# Nanobody design against the HopJ type III effector protein

The target is the HopJ type III effector protein, with this sequence: MAQELLAQLQAGTAKFSDVLAYIEARYQHTPTAFQNGAQQNAATENQGSAKVFSFAKLQGLDQAQTLSLFAEHYASVLATPEGTDHQNIRQFMQNGWDGVKFEGQALTEK

The starting nanobody, numbered sequentially rather than by an antibody scheme, is: QVQLQESGGGLVQAGGSLRLSCAASGTFIRFIVLGWYRQAPGKEREFVAAILSEDLTFYADSVKGRFTISRDNAKNTVYLQMNSLKPEDTAVYYCAVFALDRRRRELKYYWGQGTQVTVSS

This is the structural model for those sequences.
């Protein structure tokens, strides 16, 4: 499942909106709060990141594969090493999976 | 503690090729991102390419299809193969890694000193 999406991202044919659409076609999303390193995300915040992290965890993706799912947003982070935007990406770069903790189940299979 | 040394720069005619190397040394073991950036005179430093794992690479649009990043884990070395070079590729090229700073116990970017690439028309 995830390998098709990763291949599209590697080929440069997928955007972040395509990643979200891929996940939403296969999973029902429930807004869920989660901690990611120093970034606390309420259930009303950053739910695109919630979908990516939940999907990546279910698929058993490592840190590098998970970062690639952020597509052009990860490219923007790479372009701005001193930046402070995209904190969920930057925090995941710092802490990896050890820093991610969900308060519930954000994705369930359809 | 992480030390980076670039090599392979030089003068080349447009349409030519160069291969840059970046050797990483020090007591650090884990790299999260290995990449190349460049800075032309009077411009801000810009992203060129990065590698997260053997098969996961990212490229700036301006170099996609012409440049290839790769790594040799046994030698702690990252490479940038630059083909079909254009005068606008002229810049100082910097190797960068996102890696553990043992003194601060946090991940941060480390930068090399840079290697000049000059592409003549």
């Amino acid at each position: 499942m995830a390998q098709e999406l990763l291949a599209q991202l590697q080929a440069g044919t997928a955007k972040f909106s395509d990643v979200l659409a891929y996940i939403e076609a296969r999973y029902q999303h429930t807004p869920t709060a989660f901690q990611n390193g120093a970034q606390q995300n309420a259930a009303t915040e950053n739910q695109g990141s919630a979908k990516v992290f939940s999907f990546a965890k279910l698929q058993g993706l490592d840190q590098a594969q998970t970062l690639s799912l952020f597509a052009e947003h990860y490219a923007s982070v790479l372009a701005t090493p001193e930046g402070t935007d995209h904190q969920n990406i930057r925090q995941f770069m710092q802490n990896g999976w050890d820093g991610v903790k969900f308060e519930g189940q954000a994705l369930t299979e359809k | 503690q992480v030390q980076l040394q670039e090599s392979g720069g030089g003068l080349v005619q447009a349409g030519g090729s160069l291969r840059l190397s970046c050797a990483a040394s020090g007591t650090f073991i884990r790299f999260i991102v290995l990449g190349w950036y460049r800075q032309a005179p009077g411009k801000e430093r810009e992203f060129v390419a990065a590698i997260l794992s053997e098969d996961l690479t990212f490229y700036a649009d301006s170099v996609k299809g012409r440049f290839t990043i790769s790594r040799d884990n046994a030698k702690n070395t990252v490479y940038l193969q630059m083909n079909s070079l254009k005068p606008e590729d002229t810049a100082v090229y910097y190797c960068a890694v996102f890696a553990l700073d043992r003194r601060r116990r946090e991940l941060k970017y480390y930068w090399g000193q840079g290697t000049q690439v000059t592409v003549s028309s």

Nothing here comes from a binding experiment: every structure and outcome is a computed prediction.

Mutant 1. L107R is predicted to bind better than the starting design. In the binder's CDR3 loop, L107 rests against target Q94 and hydrogen-bonds to it through its own backbone. Arginine keeps that bond and trades the packing for a hydrogen bond to the backbone of Q94. A long side chain tipped with donors suits an exposed backbone carbonyl, which plausibly explains the gain. This mutant becomes the parent sequence, the design on which further mutations are made.

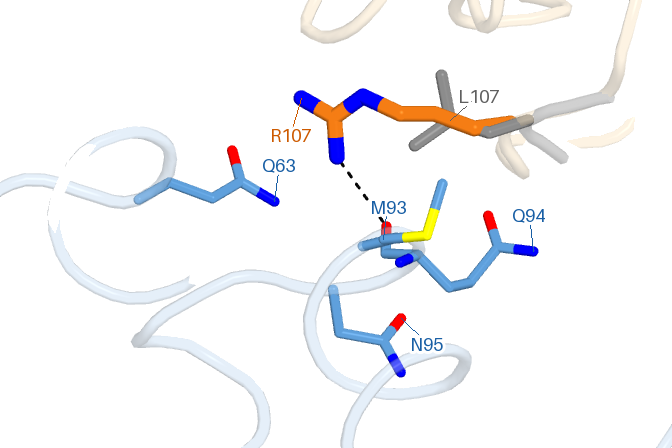
L107R beside target Q63, M93, Q94 and N95, with the old side chain in gray, the new one in orange and target residues in blue. Only one of the repeated predictions is pictured each time, with dashes for its possible hydrogen bonds; the description keeps to bonds found in a majority of the models.

Mutant 2. I32S+R107I is predicted to bind far worse. In the parent sequence, I32 of CDR1 lies against target Q63 and M93, while R107 bonds to target Q94. Serine offers less nonpolar surface, and an isoleucine side chain cannot donate a hydrogen bond. However, the model cannot place this mutant reliably, and neither mutation can be blamed alone. Both are dropped.

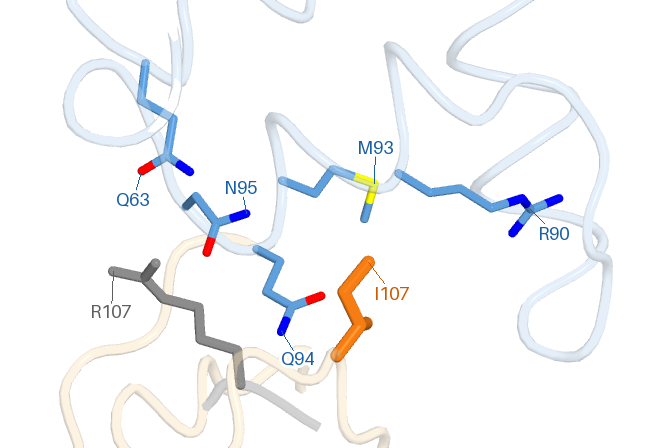
R107I with target Q63, R90, M93, Q94 and N95.

Mutant 3. T57V+Y109V brings a large predicted loss. T57 in CDR2 hydrogen-bonds to target Q10, whereas valine, similar in shape but lacking the hydroxyl, makes no lasting contact. In CDR3, V109 still meets target P81, as the tyrosine does, and also touches E82. The binder shifts, so that R107 loses its bonds to target Q94 and settles against target R90. Lost hydrogen bonds and neighboring positive charges may both contribute. The parent sequence stands.

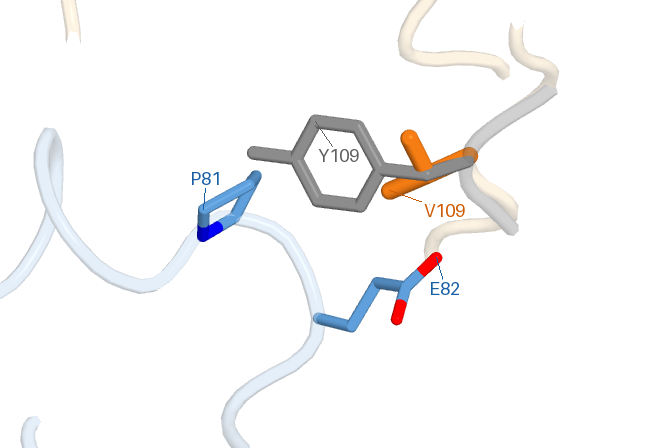
Y109V near target P81 and E82, with the old binder superimposed on the new pose.

Mutant 4. R107G+Y109I is far less likely to bind, by the model, and is discarded. Glycine removes the side chain that reaches the backbone of target Q94 and may loosen CDR3. Isoleucine replaces the flat ring lying against target P81 with a shorter, branched group. Either could matter, but no dependable complex emerges to show what the new residues do.

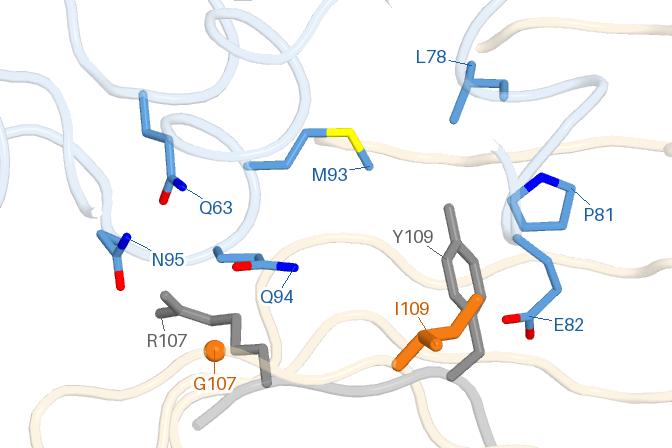
R107G+Y109I among target residues including L78, P81, M93 and Q94.

Mutant 5. S53P+Y109W is predicted to boost binding. S53 in CDR2 has no consistent partner, but proline there packs against target A64 and may also stiffen the loop. Tryptophan at binder position 109 preserves the contact with target P81 using a broader ring, and aromatic faces generally pair well with proline. The credit cannot be divided between the mutations, and both join L107R in the parent sequence.

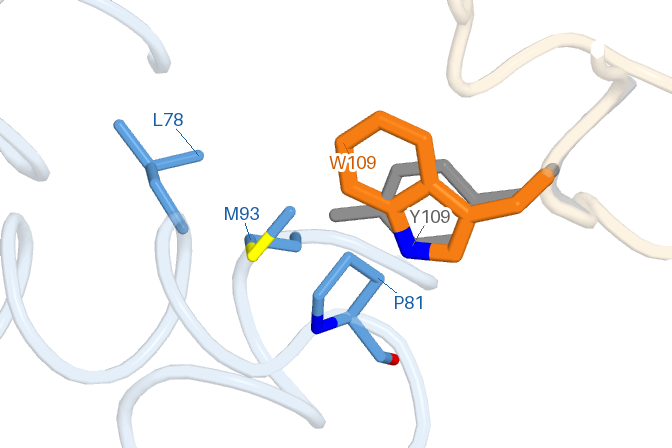
Y109W with target L78, P81 and M93.

Mutant 6. F98T+E106W is predicted to be very harmful. Both positions lie in CDR3, where F98 presses on target M93 and E106 only grazes target Q94. The mutant has no trustworthy placement on the target. Losing a favorable pairing of aromatic ring and methionine is one possible cause, and having to accommodate a bulky tryptophan is another. Neither mutation is kept.

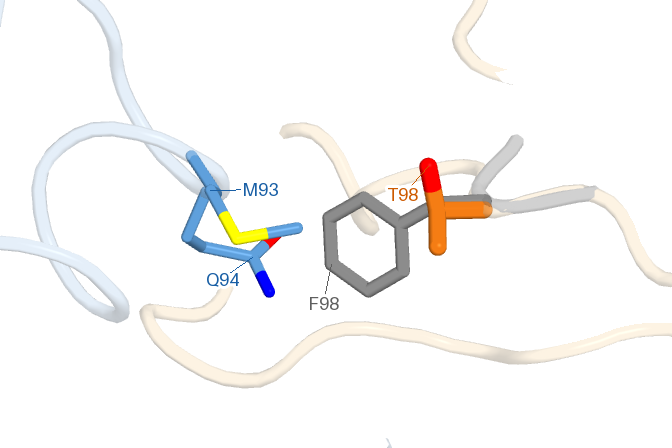
F98T near target M93 and Q94, with the mutant superimposed on the earlier design's pose.

Mutant 7. E106L is predicted to be harmless, though it brings no gain. Leucine, like the glutamate it replaces, makes only glancing contact with target Q94. Since an acidic and a hydrophobic side chain fare alike, this CDR3 position probably contributes little to the interface. The parent sequence retains E106.

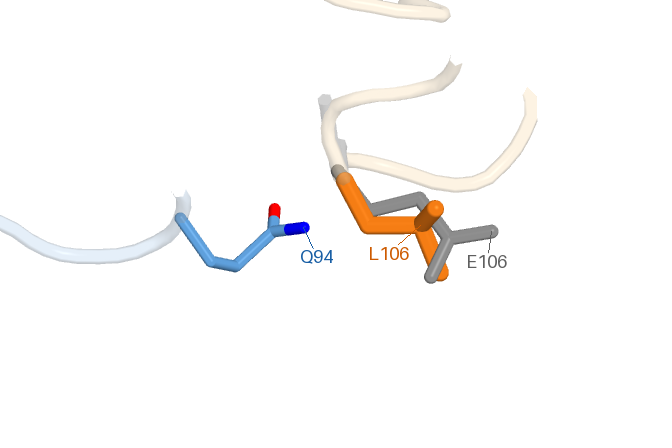
E106L beside target Q94.

Mutant 8. A50H+T57S+F58L is predicted to diminish binding sharply. All three positions are in CDR2. H50 packs against target L78, which alanine only brushes, and S57 makes a backbone hydrogen bond to target Q10, which T57 hardly reaches in the current parent sequence. Meanwhile, F58 covers target Y74 and L78, but leucine reaches only Y74. The missing ring or crowding by histidine could outweigh the added contacts, so new contacts alone are a poor guide to improvement. The mutant is set aside.

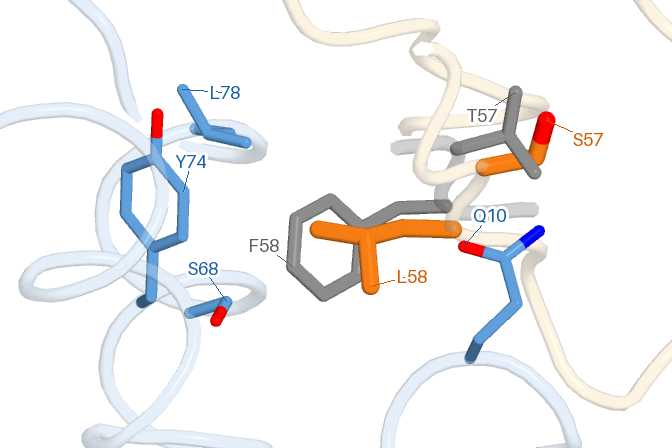
T57S+F58L with target Q10, S68, Y74 and L78.

Mutant 9. L52V gives a large predicted gain. This CDR2 residue sits against target Y74 both before and after the mutation, and the visible difference lies nearby, where binder A50 now packs against target L78. The shorter side chain may let the binder settle closer to this hydrophobic patch, although the change in contacts is modest for so large an effect. V52 enters the parent sequence.

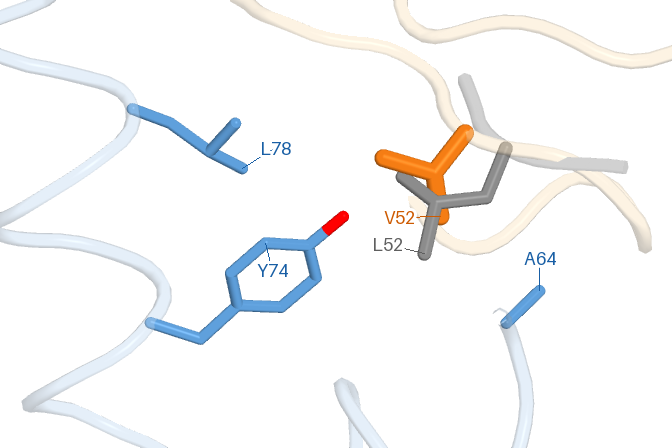
L52V with target A64, Y74 and L78.

Mutant 10. R105S leaves predicted binding about the same. Neither arginine nor serine at this CDR3 position stays in contact with the target. Removing a long, charged side chain apparently costs little when it has no partner across the interface. The mutation is not carried forward.

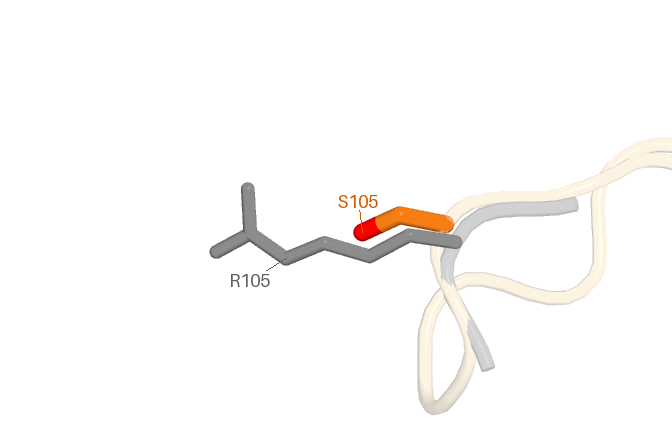
R105S, with no target residue close enough to be drawn.

Mutant 11. R104P is predicted to be neutral. This CDR3 residue has no persistent contact with the target as either arginine or proline. Proline restricts the backbone, so the result suggests that the loop tolerates some constraint here as well as the loss of a charge. The parent sequence is unchanged.

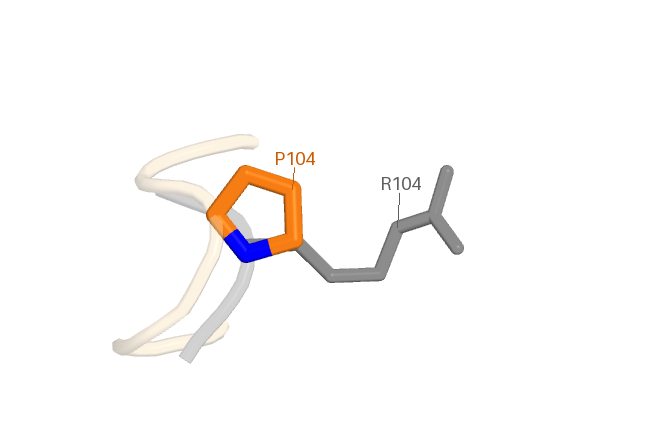
R104P, with no target residue within drawing distance.

Mutant 12. D55S+F98V is predicted to bind much worse and is dropped. Position 55 in CDR2 skims target Q10 with either side chain. In CDR3, valine fails to maintain the contact that F98 makes with target M93, and elsewhere binder A50 loses its packing against target L78. As in mutant 6, a smaller residue at 98 accompanies a large loss. This suggests that the ring matters, although neither mutant tests it in isolation.

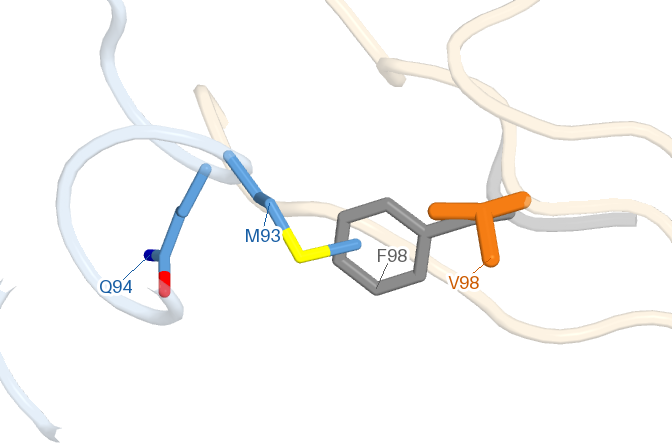
F98V near target M93 and Q94.

Mutant 13. V52I+F58I is less likely to bind, by the model. In CDR2, I52 still meets target Y74, but I58 touches only target A75, whereas phenylalanine spans Y74, A75 and L78. Packing also disappears between binder A50 and target L78, and between binder L56 and target S68. A branched side chain probably covers this helical surface less well than a ring, and extra bulk at 52 may undo the closer fit. V52 and F58 stay.

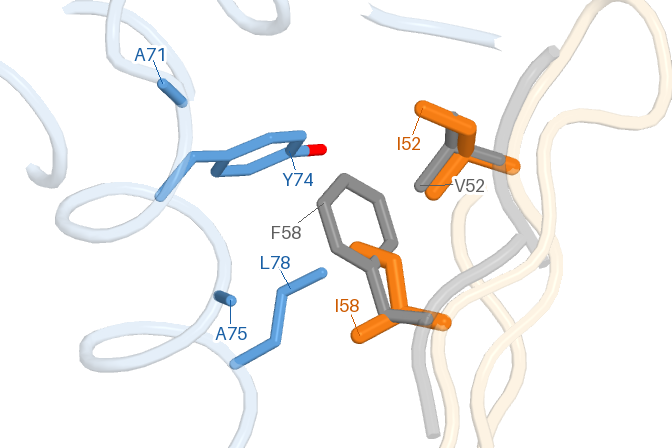
V52I+F58I with target A71, Y74, A75 and L78.

Mutant 14. I32S+L56I+R104P is predicted to be helpful. I32 in CDR1 no longer has a stable target contact in the parent sequence, and serine makes none either. In CDR2, L56 lies against target Q10 and S68, while isoleucine lies against L9 and Q10. In CDR3, P104 gains a backbone hydrogen bond to target Q94, where R104 has no partner. Other binder residues adjust too: E54 gains hydrogen bonds to target S68 and the Q65 backbone, and L100 meets target A64. In exchange, R107 stops packing against target Q94, and W109 loses a hydrogen bond to the backbone of target P81. Because R104P alone is neutral, the gain probably comes from the other mutations or from the combination. All three enter the parent sequence.

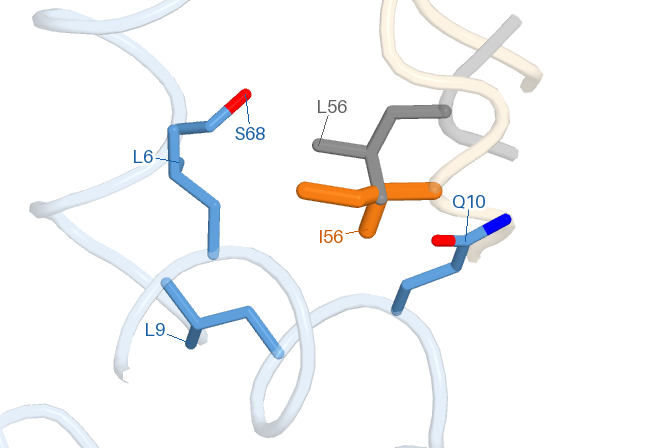
L56I with target L6, L9, Q10 and S68.

Mutant 15. A50R produces a large predicted loss. The CDR2 alanine sits in light contact with target L78, and with arginine there the model finds no convincing binding arrangement. The likely reason is that a long, charged side chain has neither room nor a suitable partner beside this hydrophobic patch. A faint contact therefore need not mark a position that is free to vary. A50 is retained.

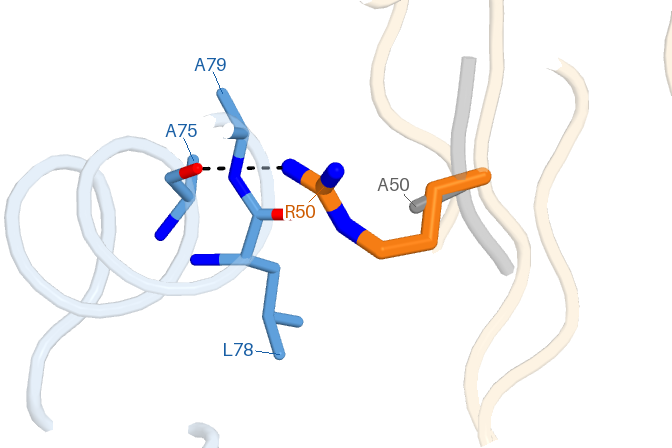
A50R near target A75, L78 and A79.

Mutant 16. R107K is predicted to bind about as well as the parent sequence. Lysine keeps the bond from the CDR3 backbone to target Q94 but lacks arginine's side-chain bond to the Q94 backbone. Instead, it packs against Q94 and hydrogen-bonds to target Q63. One long, positively charged donor seems able to stand in for another by finding different partners. R107 remains.

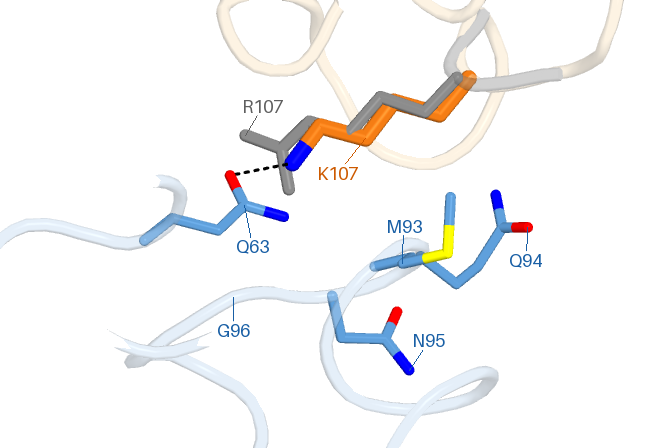
R107K with target Q63, M93, Q94, N95 and G96.

The best design overall is mutant 14, which carries I32S+L52V+S53P+L56I+R104P+L107R+Y109W relative to the start. It is predicted to bind far better than the starting nanobody, and its interface is modelled with confidence.

Its sequence is: QVQLQESGGGLVQAGGSLRLSCAASGTFIRFSVLGWYRQAPGKEREFVAAIVPEDITFYADSVKGRFTISRDNAKNTVYLQMNSLKPEDTAVYYCAVFALDRRPRERKWYWGQGTQVTVSS

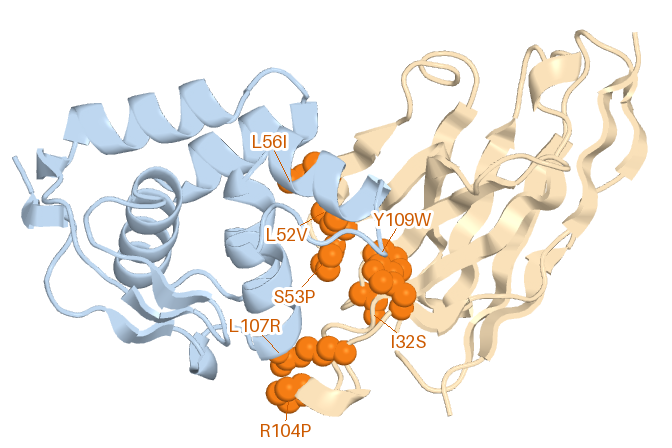
The whole final complex, with the target in pale blue, the binder in pale orange and side chains that differ from the start as orange spheres.

Against this target, the predictions favor a binder that covers the hydrophobic surface from target Y74 to P81, largely with aromatic rings. Binder F58 spans Y74, A75 and L78, while V33 and framework F47 also meet L78. Binder Y37, W109 and W111 gather around target P81, with Y37 hydrogen-bonding to the backbone of L78. The roles of V33, Y37, F47 and W111 rest on modelled contacts alone, since they are never mutated. Another ring, binder F98, appears worth keeping against target M93.

Beside these rings, the predictions favor compact binder residues: alanine at 50, valine rather than leucine at 52, and possibly proline at 53 against target A64. Binder I56 adds packing at target L9 and Q10, and binder L100 at target Q63, A64 and L67. For polar contacts, the model prefers a long donor, arginine or lysine, at binder position 107 near target Q94. The best design also bonds to Q94 through the backbone of P104, and to target Q65 and S68 through E54, despite the like charge of nearby target D62.

Binder positions 105 and 106 tolerate the single mutations tried. The clearest thing to avoid is a large, charged residue at 50. Replacing the rings at 58, 98 or 109 with smaller side chains, or putting isoleucine or glycine at 107, also accompanies predicted losses, though always alongside other mutations.